Biochemist: The target is a SpoIIAA-like protein from Actinomycetes: MLATLPDAPANVLAFRAVGSVHADDYRTVLDPAIDRVIADGGTVNLALVFGDDFDGYSFGALWQDARLESKPATSWGRIALITDHTAVAEIIHAIAFLFPCELQIFRTSAKDKAMTWASRAPERPTRTDAAP

The starting antibody Fv, numbered sequentially along each chain, is: VH: EVQLQQSGPELVQPGASVKISCKTSGYTSRRYIIHWVKQSHGKSLEWIGGIIAVIDFTSYKQSFKDKATLTVDKSSSTAYMELNSLTSEDSAVYYCATNNLDYWGQGTLVTVSA VL: DILLTQSPAILSVSPGERVSFSCRASQSVRSELHWFQQRINGSPRLLIEYASTLQSGIPSRFSGSGSGTDFTLTINSVESEDIADYYCQQDGGTVLTFGSGTKLEIK

Predicted structure:
């Protein structure tokens, strides 16, 4: 499931992955939270924590892409992924070019640094001229 | 509109291999997620495995890990499944499907002669 | 793997009748259960995703309900074109699984 992290900066949507993460967690928790930020005219800054209480993805969560690509590309700020899981980090690095925004991976020991980084304006425009 | 076109029926001998193709047209989004599903006569549908083409990620149901090999040719938008060491238990219709199984190929009948 | 049990194996009804298909999961799949139709010699066709969300182009006589372990597909007034096998499918576990299917027959 995706649990809200209560001590995140006010302009950062912060969640912790606890146990198994399902497609339904994206649909009922993440999507509505993103839509509220967009409706308020804000920038979507996202922080996702995959700690030692993360057991993996359901099939639907892993294989079914969330409706994130339907969000306006200009709505995205920064995405911080906070994990010590090497497999998660490698998968995210492989797909990072698909995101229209800055995405960075942090270790769990750097969680506060990750939250601060995610709360700041991107150094580059949100255009996807990405050549990694 | 997304369309999936599979290769035609196969009649093969035990111990042989077969390679089934699945060509997509329209678009399957930027990710090219293709699943493969088996349907034996008188039995339900069984997920074999899938591929996320953009990152060359494959995963298999445990029972198919030594049976099936999934590949994709991105330049032709064609996914492939190779089945090896065929037995009569492999005789089935095989489907490819996209994403959340929203679009399906027409199926490929594989018959392993006894 | 999460086992999906569909009952009965065969439903035989008259045109215009209301029919319900049952699917039970061996563990909770929350709302991550989907319904498919397969006509004879046809490919599976997605009808309903996430227990109750009707797919575009599917007639409104189809509906779905349930959560957790018990799920129902309903056809409010059966038509002859609804002769098919119906499967439930879950992706709430680590492996995608299908139910055994229920065959709908018209009288």
């Amino acid at each position: 499931m995706l649990a809200t992290l209560p001590d995140a900066p006010a302009n950062v949507l912060a969640f912790r992955a606890v146990g198994s993460v399902h497609a339904d967690d994206y649909r009922t928790v993440l999507d509505p939270a993103i839509d509220r930020v967009i409706a308020d005219g804000g920038t979507v800054n996202l922080a996702l924590v995959f700690g030692d209480d993360f057991d993996g993805y359901s099939f639907g969560a892993l294989w079914q892409d969330a409706r994130l690509e339907s969000k306006p590309a200009t709505s995205w700020g920064r995405i911080a992924l906070i994990t010590d899981h090497t497999a998660v980090a490698e998968i995210i690095h492989a797909i990072a070019f698909l995101f229209p925004c800055e995405l960075q991976i942090f270790r769990t020991s750097a969680k506060d640094k990750a939250m601060t980084w995610a709360s700041r304006a991107p150094e580059r425009p949100t255009r996807t001229d990405a050549a990694p | 509109e997304v369309q999936l076109q599979q290769s035609g029926p196969e009649l093969v001998q035990p111990g042989a291999s077969v390679k089934i193709s699945c060509k997509t047209s329209g678009y399957t989004s930027r990710r090219y997620i293709i699943h493969w599903v088996k349907q034996s006569h008188g039995k339900s549908l069984e997920w074999i495995g899938g591929i996320i083409a953009v990152i060359d990620f494959t995963s298999y149901k445990q029972s198919f890990k030594d049976k099936a090999t999934l590949t994709v040719d991105k330049s032709s938008s064609t996914a492939y499944m190779e089945l090896n060491s065929l037995t009569s238990e492999d005789s089935a219709v095989y489907y490819c499907a996209t994403n959340n199984l929203d679009y399906w190929g027409q199926g490929t009948l594989v018959t392993v002669s006894a | 793997d999460i086992l999906l049990t569909q009952s009965p194996a065969i439903l035989s009804v008259s045109p215009g009748e209301r029919v319900s298909f049952s699917c039970r999961a061996s563990q909770s799949v929350r709302s991550e259960l989907h319904w498919f139709q397969q006509r004879i010699n046809g490919s599976p066709r997605l009808l309903i995703e996430y227990a109750s969300t009707l797919q575009s182009g599917i007639p409104s006589r189809f509906s779905g309900s349930g959560s957790g372990t018990d799920f129902t597909l309903t056809i409010n007034s059966v038509e002859s074109e609804d002769i098919a096998d119906y499967y439930c499918q879950q992706d709430g576990g680590t492996v995608l699984t299908f139910g055994s299917g229920t065959k709908l027959e018209i009288k």

Structural biologist: Every structure and binding outcome here is computed, not measured.

Biochemist: How do light R30E and Y50D alter the interaction?

Structural biologist: It is predicted to be greatly diminished, with no reliable pose. In CDR-L1, R30 forms salt bridges with target D24 and D25; in CDR-L2, Y50 rests against target A23 and R27 and hydrogen-bonds to Q64. Adding carboxylates near that acidic pair plausibly causes repulsion.

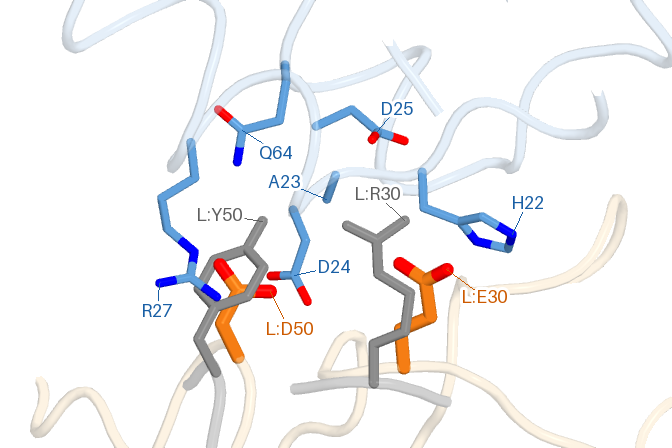
Light R30E and Y50D near target H22, D24, D25 and R27, with old side chains gray, new ones orange and target residues blue. These views use one predicted model apiece and draw its polar contacts as dashes; some don't hold up in repeat predictions, and the text doesn't count them.

Biochemist: Do heavy R31G and N100R, with light R30S, undermine the starting design?

Structural biologist: Yes, predicted binding falls. Heavy 31 loses its salt bridge to target D65, light 30 loses those to D24 and D25, and heavy R100 only grazes Q64. New hydrogen bonds elsewhere apparently cannot compensate.

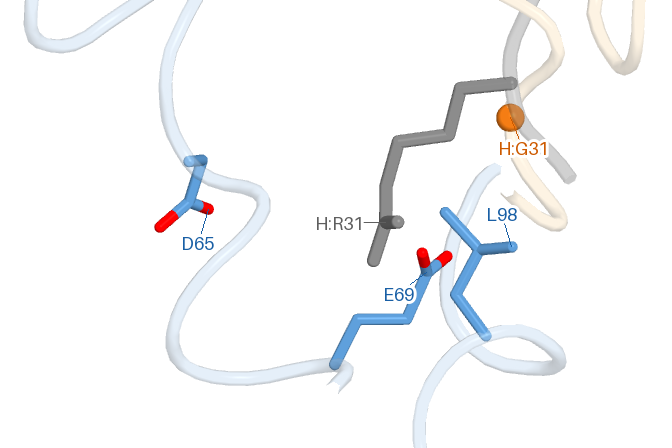
Heavy R31G with target D65, E69 and L98.

Biochemist: Is binding better after light Y50R and G93S, or not?

Structural biologist: Not. It's predicted to be far worse, without a credible pose. Arginine at 50 might repel target R27, while serine could disturb CDR-L3, where G93 makes a backbone hydrogen bond with target F59.

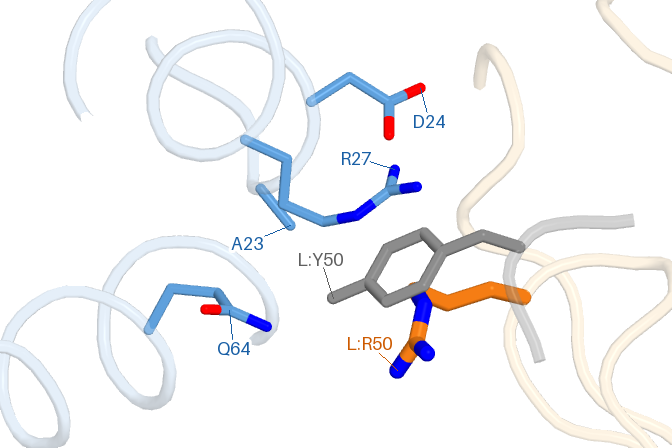
Light Y50R with target A23, D24, R27 and Q64.

Biochemist: Are heavy G50W and I55V, with light E32P, harmful or helpful?

Structural biologist: Very harmful in the model, which finds no dependable pose. Tryptophan may crowd target W63, valine shortens a side chain touching target I95, and proline cannot reproduce E32's hydrogen bonds to target H22 and A23.

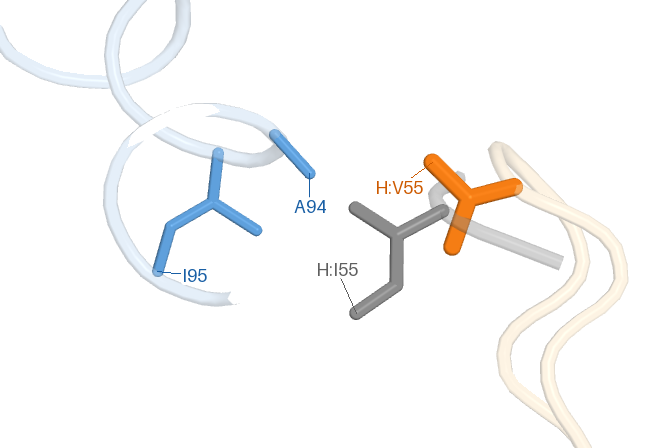
Heavy I55V, overlaid on the earlier pose, with target A94 and I95.

Biochemist: What do heavy I55L, light S52T and light G92Y do to the interaction?

Structural biologist: They enhance it, the prediction says, making this the current lead. In CDR-H2, L55 reaches target I91 as well as I95. Light Y92 keeps the backbone hydrogen bond to target H22 and adds packing against it, while T52 makes no lasting contact. Extra hydrophobic burial may explain the gain, though no edit is isolated.

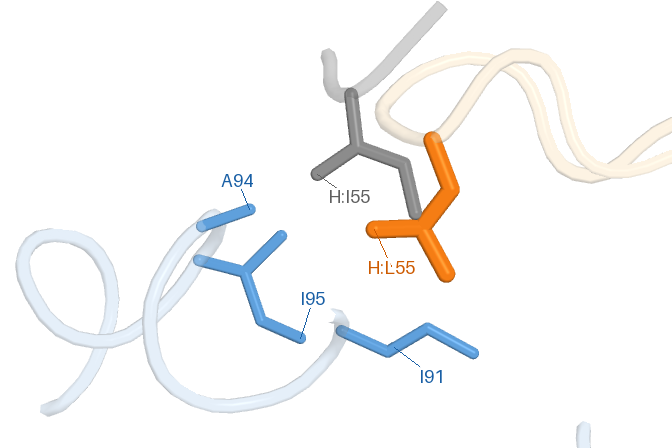
Heavy I55L with target I91, A94 and I95.

Biochemist: Do heavy L55Y, light E32Y and light Y92L undermine the current lead?

Structural biologist: Yes, severely: no trustworthy pose is predicted. Light E32 hydrogen-bonds to the backbone of target A23 and D24, despite D24's like charge. Tyrosine may be too bulky there, or at heavy 55 against target I91 and I95.

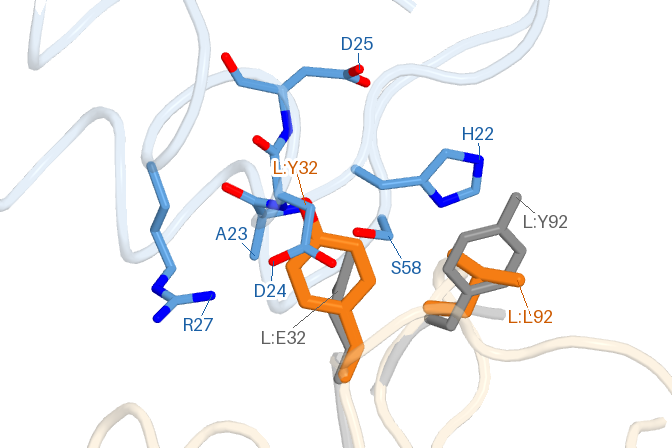
Light E32Y and Y92L, overlaid on the earlier pose, near target H22, A23 and D24.

Biochemist: Is binding better with heavy Y27D, light R30H and light G93F?

Structural biologist: No, it's computed to be much worse, and the pose shifts. Shorter and mostly neutral, light H30 gives up the salt bridges to target D24 and D25. Heavy D27 and light F93 offer no stable contact in exchange.

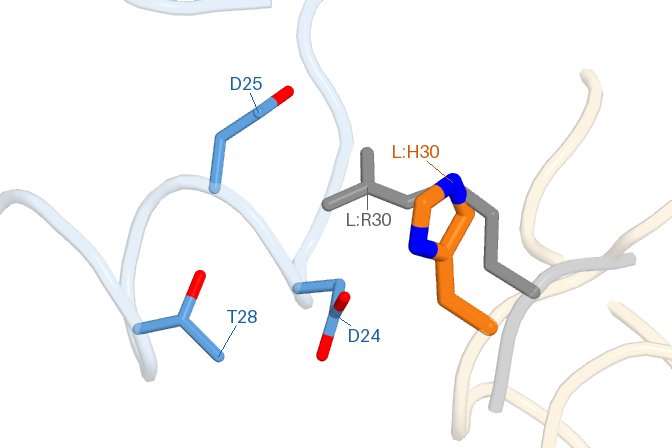
Light R30H with target D24, D25 and T28.

Biochemist: Do heavy I52V and V54L, with light Y92L, harm or help?

Structural biologist: Neither; they're predicted to be roughly neutral, so the current lead stays. Heavy 52 trades target L62 for F59, and L54 only brushes L98. Light L92 keeps both the packing and the backbone bond with target H22, suggesting that a ring is optional there.

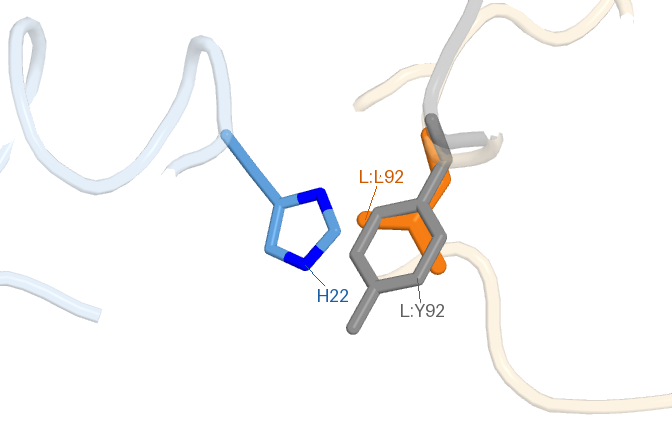
Light Y92L with target H22.

Biochemist: How do heavy L55I and D56G, with light Y92G, change the interaction?

Structural biologist: The model has it sharply diminished, with no settled pose. The reversions remove the side chains that added packing on target I91 and H22. Heavy D56 has no regular target contact, but glycine could loosen its loop.

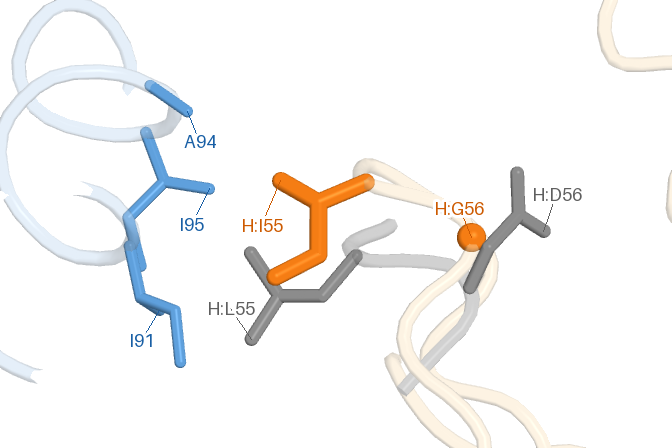
Heavy L55I and D56G near target I91, A94 and I95.

Biochemist: Do light R30N and T94Y undermine the current lead?

Structural biologist: No, they're predicted to build on it, and both carry forward. In CDR-L3, T94 hardly reaches target F59, whereas Y94 lies along target G56, Y57 and S58, hydrogen-bonding to S20 and the G56 backbone. N30 surrenders its salt bridges, so the tyrosine is the likelier source of the gain.

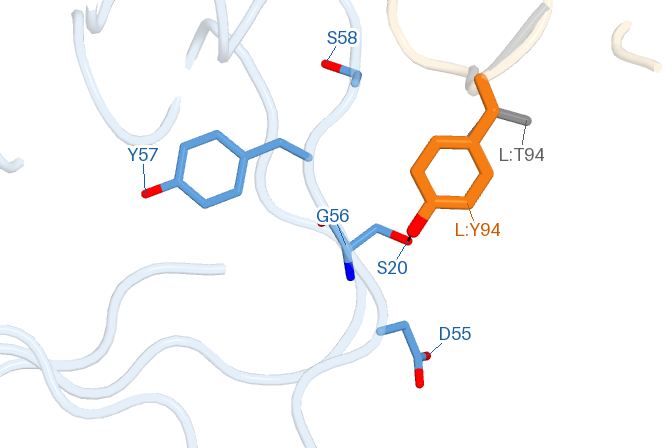
Light T94Y with target S20, G56, Y57 and S58.

Biochemist: Is binding better after light Y50V and D91L, or not?

Structural biologist: Not. Predicted binding is far worse, and no convincing pose emerges. Valine lacks the ring that covers target A23 and R27 and the hydroxyl to bond with Q64. D91 only skims target S58 and G60, though leucine could still misfit there.

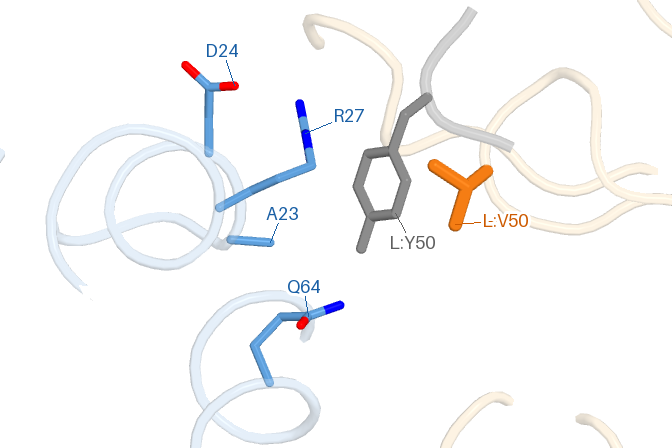
Light Y50V with target A23, D24, R27 and Q64.

Biochemist: Are heavy R31L and light Y94T harmful or helpful?

Structural biologist: Decidedly harmful, by the prediction. Heavy L31 still touches target A66 but cannot form the salt bridge with D65. Light T94 abandons the hydrogen bonds and packing at target S20 and G56 to S58. Both losses probably matter.

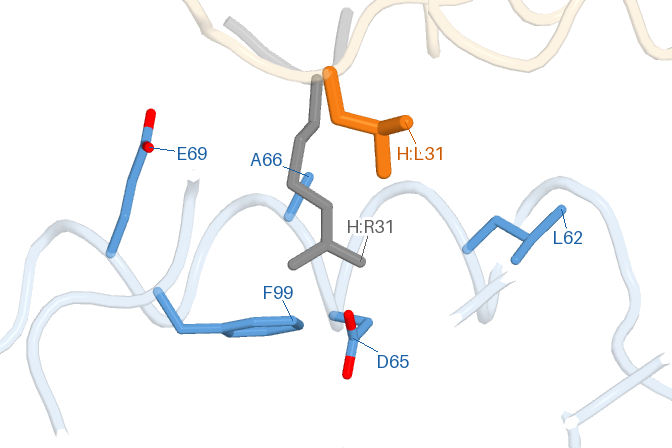
Heavy R31L with target L62, D65, A66 and E69.

Biochemist: How do heavy I51L and I52Y, with light N30R, affect the interaction?

Structural biologist: The modelled interaction is enhanced, and this becomes the current lead. Heavy Y52 spans target L62 and A66, where isoleucine met F59 and L62; position 51 remains peripheral. Light R30 packs against target D24, pairs with D25 and hydrogen-bonds to T28. Meanwhile, heavy R31 switches its salt bridge from target D65 to E69. The credit can't be apportioned.

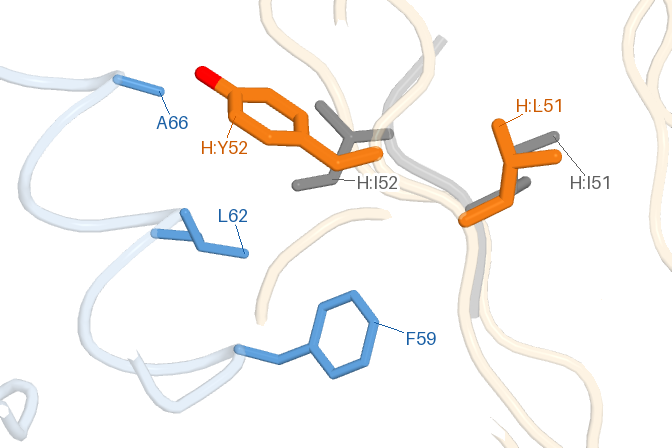
Heavy I52Y and I51L with target F59, L62 and A66.

Biochemist: Do heavy S29R and L51G, with light L96T, undermine the current lead?

Structural biologist: Yes, by a wide predicted margin. Heavy R29 exchanges a hydrogen bond to target E69 for contacts with W63 and A66, and light T96 still meets target F59. But heavy I33, V54 and L55 lose packing on target F59, I95 and I91 respectively, perhaps because G51 destabilizes CDR-H2.

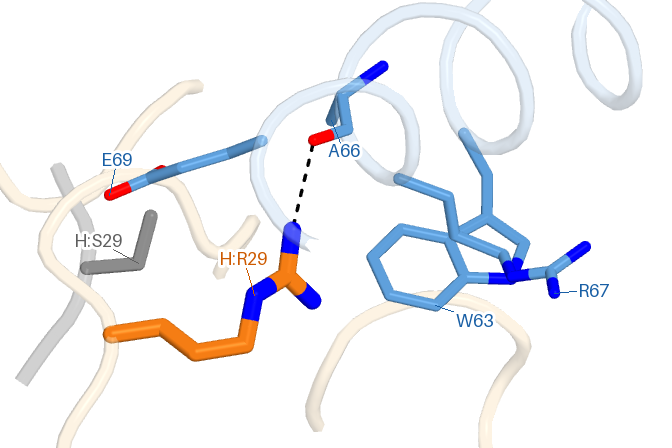
Heavy S29R with target W63, A66, R67 and E69.

Biochemist: Which design is best overall?

Structural biologist: The one with heavy I51L, I52Y and I55L and light S52T, G92Y and T94Y, predicted to bind far better than the start: VH: EVQLQQSGPELVQPGASVKISCKTSGYTSRRYIIHWVKQSHGKSLEWIGGLYAVLDFTSYKQSFKDKATLTVDKSSSTAYMELNSLTSEDSAVYYCATNNLDYWGQGTLVTVSA VL: DILLTQSPAILSVSPGERVSFSCRASQSVRSELHWFQQRINGSPRLLIEYATTLQSGIPSRFSGSGSGTDFTLTINSVESEDIADYYCQQDYGYVLTFGSGTKLEIK

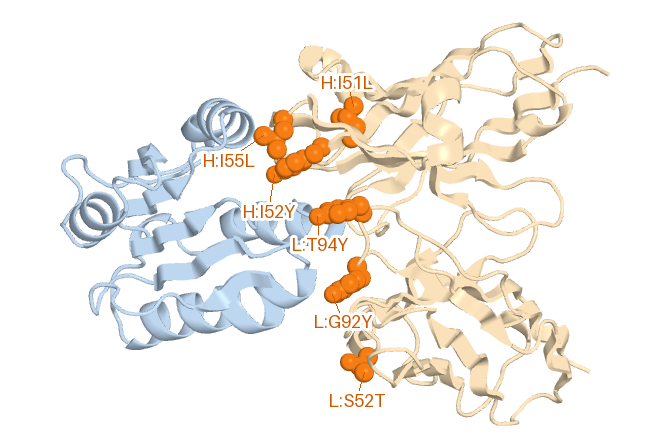
The final complex, target pale blue and binder pale orange, with side chains that differ from the start as orange spheres.

Biochemist: What does this target want from a binder?

Structural biologist: The predictions favor hydrophobic cover for target F59, L62 and W63, centered on heavy I33, Y52 and F57, with leucine at heavy 55 reaching target I91 and I95. They favor tyrosine at light 94 along the target's G56 to S58 loop, and tyrosine or perhaps leucine at light 92 against target H22. Arginines suit the acidic patches: heavy R31 at target D65 or E69, and light R30 at target D24 and D25, although one improved design does without the latter.

They also favor keeping light E32 and Y50, since every design replacing either loses its pose, albeit always alongside other edits. With the same caveat, avoid added negative charge near target D24 and D25, side chains at light G93, and new glycines in CDR-H2.